# Redesigning an antibody interface with an ABM domain-containing protein

The target was an ABM domain-containing protein from Gammaproteobacteria: MIIVKGSFPIKEDEQPDALALVQALASASRGERGCLAYEVYLQADAPRVIMVWQQWSNLDALEIHFGSEHVGAFLDAIPDMIDGDVTSARFDVSSMDGDPIVEEVGEIVPMVLADNIILH

The starting binder was an antibody Fv with heavy and light chains: VH: EVQLVESGGGLVQPGGSLRLSCAASGFHIYGHAMHWVRQAPGQGLEWVAYIHPALDRTSYADSVKGRFTISADTSKNTAYLQMNSLRAEDTAVYYCARSQVVQDGDRASYSFAYWGQGTLVTVSS VL: DIQMTQSPSSLSASVGDRVTITCRASQSIYNFLAWYQQKPGKAPKLLIYSASTLQSGVPSRFSGSRSGTDFTLTISSLQPEDFATYYCQQDYDDDLVFTFGQGTKVEIK

Folding the sequences together gives this model.
Amino acid sequence: MIIVKGSFPIKEDEQPDALALVQALASASRGERGCLAYEVYLQADAPRVIMVWQQWSNLDALEIHFGSEHVGAFLDAIPDMIDGDVTSARFDVSSMDGDPIVEEVGEIVPMVLADNIILH
Amino acid sequence: EVQLVESGGGLVQPGGSLRLSCAASGFHIYGHAMHWVRQAPGQGLEWVAYIHPALDRTSYADSVKGRFTISADTSKNTAYLQMNSLRAEDTAVYYCARSQVVQDGDRASYSFAYWGQGTLVTVSS
Amino acid sequence: DIQMTQSPSSLSASVGDRVTITCRASQSIYNFLAWYQQKPGKAPKLLIYSASTLQSGVPSRFSGSRSGTDFTLTISSLQPEDFATYYCQQDYDDDLVFTFGQGTKVEIK
Repeated sequence: MIIVKGSFPIKEDEQPDALALVQALASASRGERGCLAYEVYLQADAPRVIMVWQQWSNLDALEIHFGSEHVGAFLDAIPDMIDGDVTSARFDVSSMDGDPIVEEVGEIVPMVLADNIILH
Repeated sequence: EVQLVESGGGLVQPGGSLRLSCAASGFHIYGHAMHWVRQAPGQGLEWVAYIHPALDRTSYADSVKGRFTISADTSKNTAYLQMNSLRAEDTAVYYCARSQVVQDGDRASYSFAYWGQGTLVTVSS
Repeated sequence: DIQMTQSPSSLSASVGDRVTITCRASQSIYNFLAWYQQKPGKAPKLLIYSASTLQSGVPSRFSGSRSGTDFTLTISSLQPEDFATYYCQQDYDDDLVFTFGQGTKVEIK
């Protein structure tokens, strides 16, 4: 299982439009077969920062997601709204709390900080 | 329209280095699996390297591991193949390709749906 | 690495013939196989992916099938433009290593 966290600092006057774009991206992404979760948050101390929390079944599902039309449309629209550094983190998780699979001791996967959504 | 245009091929001596470029248009390479595939004169196809820029994933054929490096510059929408310690057997037409990544059950097909025209690399004394 | 063995290495055929090319994987790859056509001096062209799915724009005379680790490309009625070299390719390997067969050249009889 792959977890992806992304943070998008938005221009103050673009925040409602950017939030609508991110919510549209989330709605389309939840329809993908390998998407286990796609959640949108605002940072409590800085609501112009939009955070996305994603869960994907495997790397193939995440590759399909990045190549989708709805991600392409998002990448076309979002750059002009950004004010600051976009950051992301990816976590490779071999098991979850409450996993019903008990044949082996749960594996702690080292945190792999994969790079980086790069804005154009 | 998806287009891939290779450049940087040429004549190089054994032990030399060369960098190939694949300029992409009609899509963002950031979200797509990009490949290099080579074909020696009169021979079959050999896959060389893979990159997915968003995932920062790479893989290499055993024949080129440690000598070749695939990379991408998403700001230029361009993939690269840095070829070092070149040998005569590296002589080939080098194609850039993009996968069509299509869900098939719990996995994906990574078939090469888009190809450039190729660039010739000749390694000769 | 997963090895792909094509047969025959070459064949001669006439326009209108039914042509069958086979590809064997060294282990189970399920349906993760593609077929390509290549004409001299040209880049390869994807014909079939996922063993049997026809790529958009490819004529319906091309078809693919699987039986275990054996994969078949069939051209139901060979046309003049079908004289080319055909390659199979596996995309199952978890290490993201992609392997082509050695190719099958289809020539005019």

The site was largely helical. Target Asp60 and Glu63 offered negative charges beside the nonpolar Leu62, Ile64 and Phe66, with Arg33, Leu75 and Asp76 extending the surface. The antibody engaged it through the three heavy-chain complementarity-determining regions (CDRs), with no steady light-chain contact. Numbering is sequential along each chain, rather than by an antibody convention. Every structure and binding outcome here was computed rather than measured.

## 1. Heavy Y50F

According to the prediction, the Y50F variant bound much like the starting design. In CDR-H2, heavy Tyr50 had hydrogen-bonded to target Glu63. Phenylalanine, lacking the hydroxyl, made no steady contact, suggesting that this bond was dispensable. The starting design remained the parent sequence, meaning the best so far.

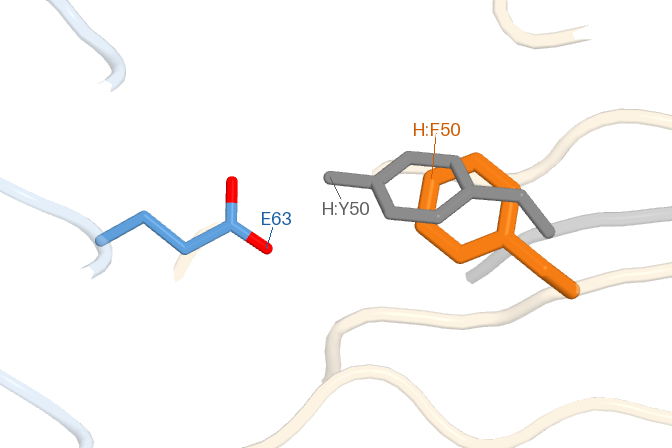
Heavy Y50F beside target Glu63, with the old side chain gray, the new one orange and target residues blue. Only one of the repeated predictions is pictured each time, with dashes for its possible hydrogen bonds; only those that persist from model to model count as bonds in the text.

## 2. Heavy V101L

Engineered into the parent sequence, V101L tightened predicted binding. In CDR-H3, heavy Val101 had rested against target Ile64, whereas leucine lay against target Glu63. Its extra carbon probably improved its reach across the helix. The replacement was kept.

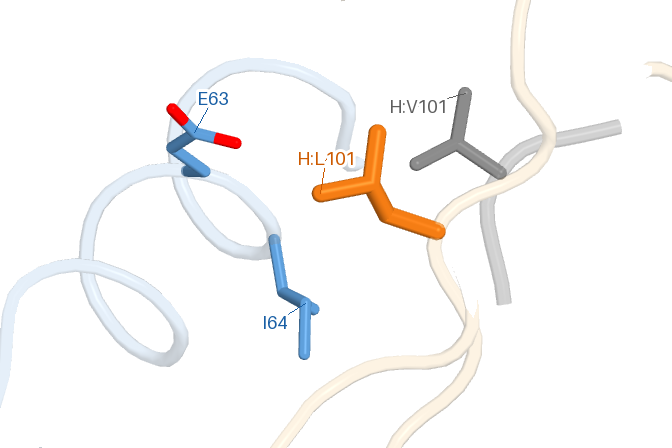
Heavy V101L beside target Glu63 and Ile64.

## 3. Heavy Y110R

Y110R amounted to an upgrade in modelled binding. Heavy Tyr110, in CDR-H3, had hydrogen-bonded to target Asp60 and Glu63. Arginine formed salt bridges with both, its positive charge apparently suiting this acidic patch better than a neutral hydroxyl. It was carried forward.

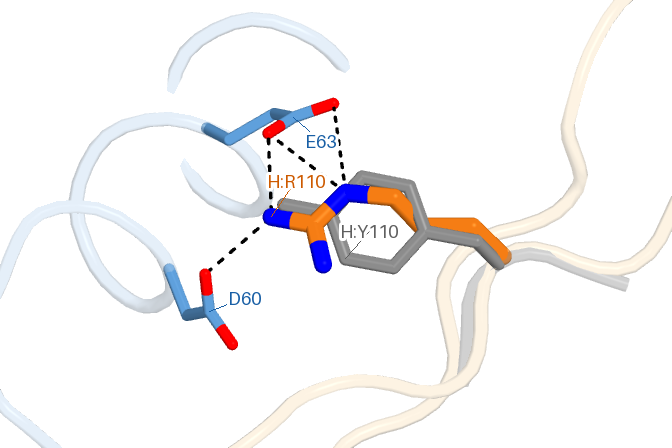
Heavy Y110R beside target Asp60 and Glu63.

## 4. Heavy L101E and R110Y

Together, L101E and R110Y hurt predicted binding. Heavy Leu101 had been packing against target Glu63 and Ile64, but glutamate only grazed Ile64. Heavy Tyr110 traded salt bridges for hydrogen bonds and packing. Although heavy Asp106 gained a salt bridge to target Arg33, a more negative loop probably suited the acidic helix poorly. The glutamate's own share was unresolved, and neither replacement was kept.

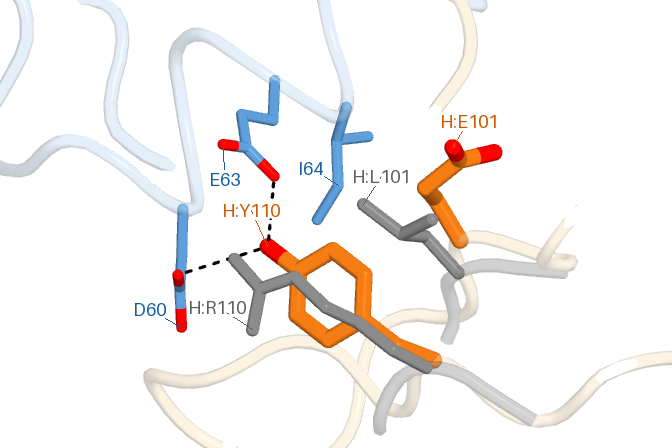
Heavy L101E and R110Y beside target Asp60, Glu63 and Ile64, with the old binder overlaid on the new pose.

## 5. Heavy G31S

Binding was computed for G31S, which helped. In CDR-H1, heavy Gly31 had shared a backbone hydrogen bond with target Gly67. Serine instead bonded to the backbone of target Phe66 and packed against that residue, as heavy His52 now did too. A small polar side chain seemed to fit snugly here, and serine joined the parent sequence.

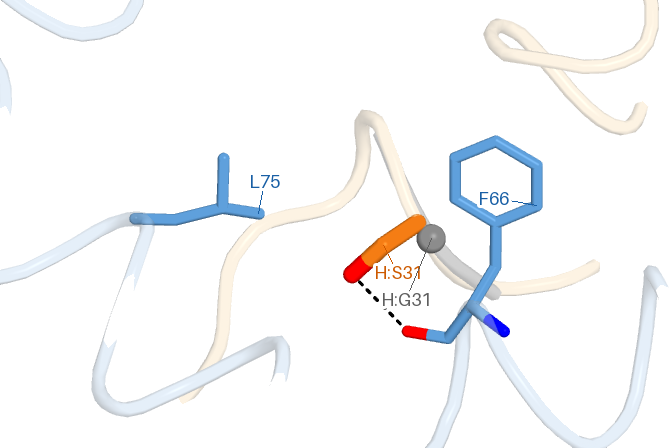
Heavy G31S beside target Phe66 and Leu75, with the old binder overlaid on the new pose.

## 6. Heavy A54F

Carrying A54F, the antibody was predicted to bind far more weakly. This CDR-H2 position still touched target Phe66, but heavy Ser31 lost its hydrogen bond to that residue, and heavy His52 and Leu55 lost their packing against it. The bulky ring probably crowded out its neighbours. Alanine stayed.

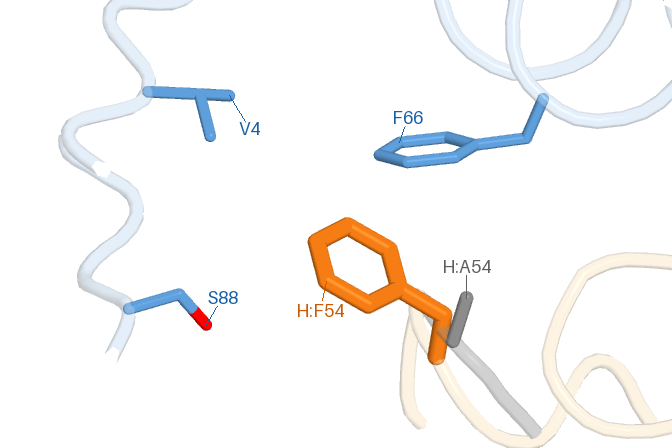
Heavy A54F beside target Val4, Phe66 and Ser88.

## 7. Heavy H28N and D106P

According to the prediction, the variant with H28N and D106P bound worse than the parent sequence. Heavy His28, in CDR-H1, had touched target Leu75 and hydrogen-bonded to target Asp76; asparagine held neither contact. Heavy Pro106 preserved a backbone bond to target Asn58, although proline restricts a loop's shape. Either replacement could have been responsible, and both were dropped.

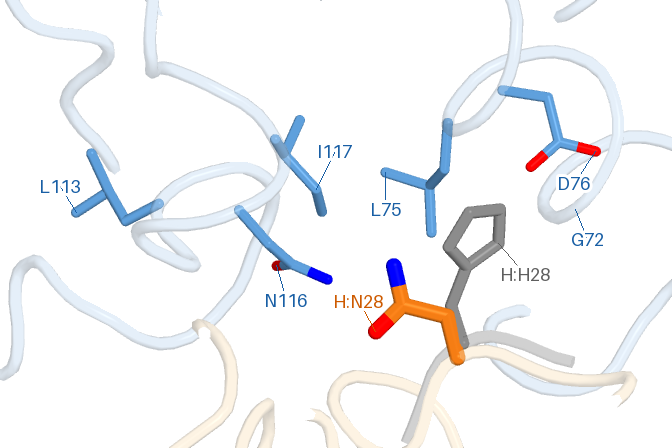
Heavy H28N with nearby target residues, including Gly72, Leu75 and Asp76.

## 8. Heavy Q103I

Introduced into the parent sequence, Q103I loosened modelled binding. Like glutamine, isoleucine at this CDR-H3 position lay against target Arg33 and Ile64. Elsewhere, heavy Arg57 lost its salt bridge to target Glu63, but the local contacts offered no clear explanation. Glutamine was retained.

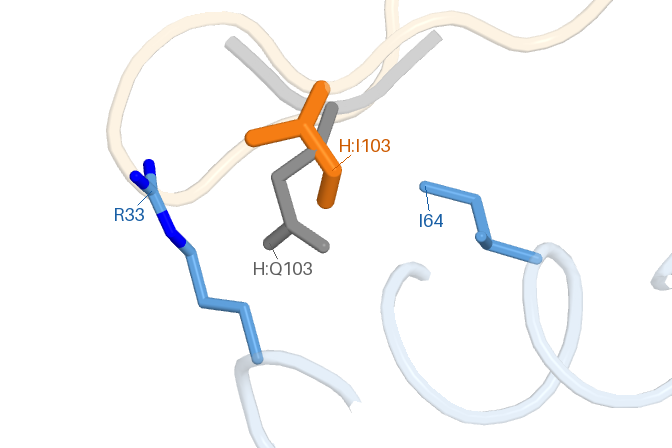
Heavy Q103I beside target Arg33 and Ile64.

## 9. Heavy D56R

D56R amounted to a neutral replacement for predicted binding. Heavy Asp56, in CDR-H2, had touched target Val109, while arginine found no steady partner. The bridge from heavy Arg57 to target Glu63 disappeared again, so its loss alone seemed insufficient to explain the previous variant. The parent sequence stood.

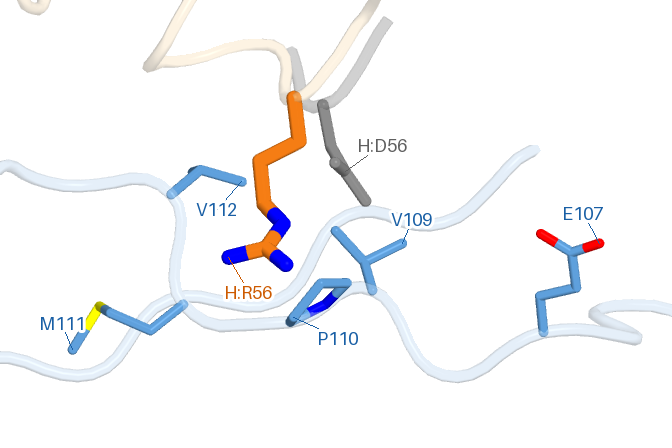
Heavy D56R beside target Glu107 and Val109 through Val112.

## 10. Heavy H28V and Q103E

The combination of H28V and Q103E hurt computed binding. Heavy Val28 touched target Met111 in place of Leu75 and Asp76. Heavy Glu103 still packed against target Arg33 and Ile64, without forming a salt bridge. Heavy Arg57 gained a bridge to target Asp60, while heavy Ser31 lost its bond to target Phe66. The lost hydrogen bonds may have outweighed the gains. Both replacements were discarded.

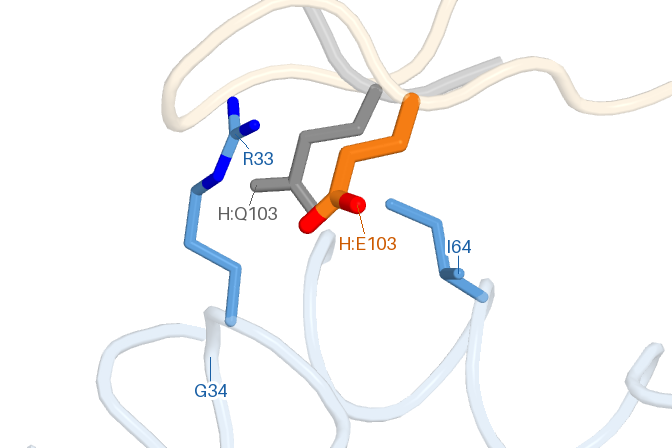
Heavy Q103E beside target Arg33, Gly34 and Ile64.

## 11. Heavy R110K

Binding was modelled for R110K, which made little difference. Heavy Lys110 bridged only to target Asp60, and heavy Tyr50 and Arg57 also lost their bonds to target Glu63. Positive charge here perhaps mattered more than the exact bonding network. Arginine remained.

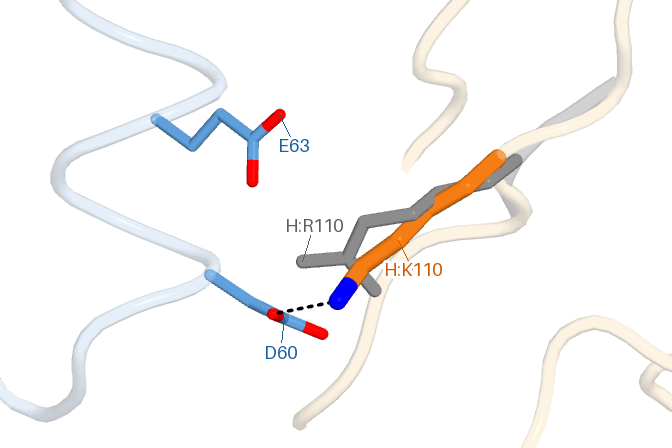
Heavy R110K beside target Asp60 and Glu63.

## 12. Heavy L101K and G105W

Carrying L101K and G105W, the antibody was expected to be a far weaker binder. Heavy Lys101 gave up leucine's packing and merely brushed target Gly67, while heavy Trp105 pressed against target Glu32 and Arg33. The pose shifted: heavy Arg107 gained a bridge to target Asp60, but heavy Tyr50 and Arg57 released target Glu63, and heavy Gln103 left target Arg33. Lost nonpolar packing, added bulk or both could have displaced CDR-H3. Neither replacement was adopted.

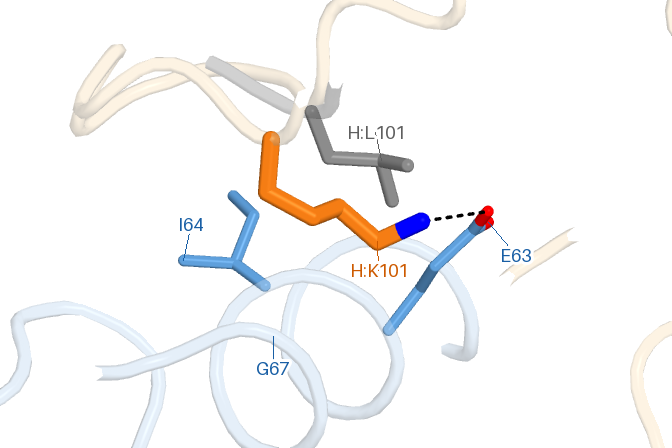
Heavy L101K beside target Glu63, Ile64 and Gly67, with the old binder overlaid on the new pose.

## 13. Heavy Y50N and P53A

According to the prediction, the variant with Y50N and P53A bound better than the parent sequence. Heavy Tyr50 had bonded to target Glu63, and heavy Pro53 had grazed target Val109. Neither new residue touched the target steadily, so contacts did not explain the gain. CDR-H2 may have settled more easily. Both were kept, with their separate contributions unknown.

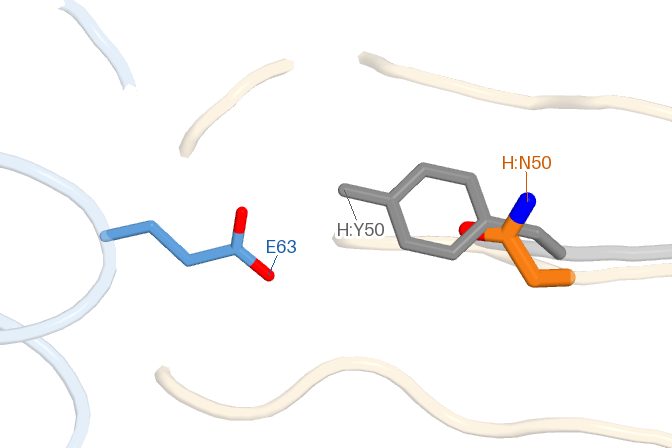
Heavy Y50N beside target Glu63.

## 14. Heavy S31T

Built into the parent sequence, S31T preserved predicted binding. Threonine, which also carries a hydroxyl, maintained the packing and the hydrogen bond to the backbone of target Phe66. Its extra methyl group apparently added little, and serine stayed.

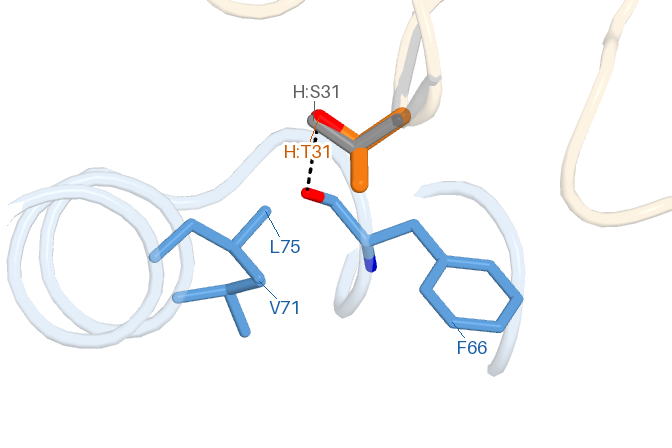
Heavy S31T beside target Phe66, Val71 and Leu75.

## 15. Heavy S31E

S31E amounted to a downgrade in modelled binding. Heavy Glu31 touched target Phe66 and Leu75 and bonded to the backbone at target Gly67 and Gly72, but the bond to Phe66 was gone. The new contacts probably could not repay the cost of confining a longer, charged side chain. Serine was retained.

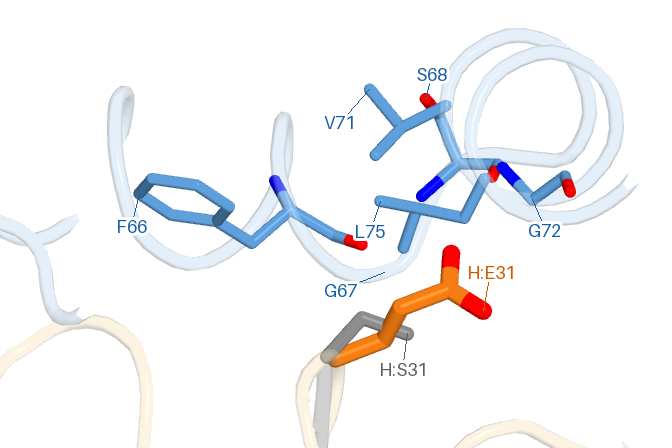
Heavy S31E near target Phe66, Gly67, Gly72 and Leu75, with the old binder overlaid on the new pose.

## 16. Heavy A108L

The A108L change was neutral for predicted binding. In CDR-H3, leucine added target Glu63 to alanine's packing partners, Asp60 and Ile64, but lost the backbone bond to Asp60. Heavy Leu101 also left target Ile64, and heavy Asp106 lost its bond to target Asn58. Gains and losses seemed to cancel, and alanine stayed.

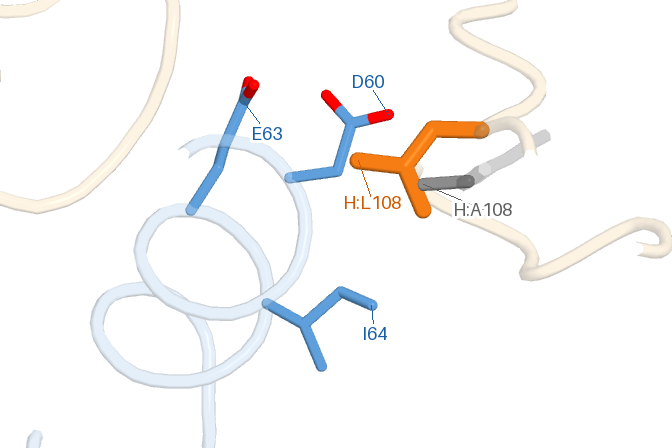
Heavy A108L beside target Asp60, Glu63 and Ile64.

## The final design and its lessons

Variant 13 was the overall best, carrying heavy G31S, Y50N, P53A, V101L and Y110R with an unchanged light chain. Its interface was confidently modelled, and it was predicted to bind far better than the starting design.

Its sequence was: VH: EVQLVESGGGLVQPGGSLRLSCAASGFHIYSHAMHWVRQAPGQGLEWVANIHAALDRTSYADSVKGRFTISADTSKNTAYLQMNSLRAEDTAVYYCARSQLVQDGDRASRSFAYWGQGTLVTVSS VL: DIQMTQSPSSLSASVGDRVTITCRASQSIYNFLAWYQQKPGKAPKLLIYSASTLQSGVPSRFSGSRSGTDFTLTISSLQPEDFATYYCQQDYDDDLVFTFGQGTKVEIK

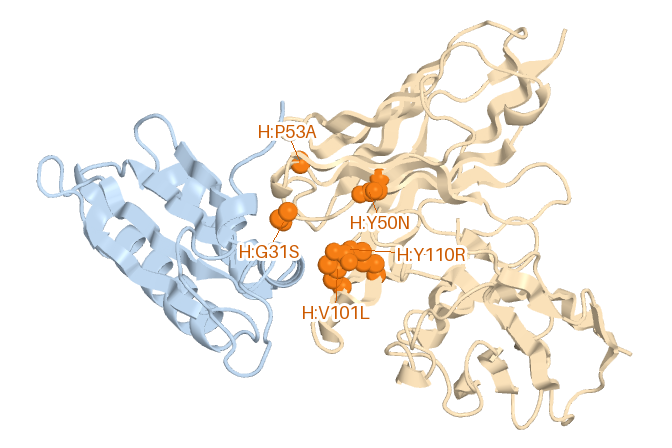
The final complex, with the target pale blue, the binder pale orange and side chains that differ from the start as orange spheres.

The predictions favored a binder that met the target's acidic helix with both charge and nonpolar packing. That meant arginine or lysine at heavy 110, facing target Asp60 and Glu63, and leucine at heavy 101, against target Glu63 and Ile64. Around target Phe66, they favored serine or threonine at heavy 31 and a small residue at heavy 54, leaving room for heavy His52 and Leu55. They also favored keeping heavy Gln103 and taking heavy Asn50 and Ala53 as a pair.

The choices to avoid were a large ring at heavy 54, glutamate at heavy 31 and isoleucine at heavy 103. Charge at heavy 101 and changes to heavy His28, Gly105 or Asp106 also looked unfavorable, although that evidence came only from paired replacements.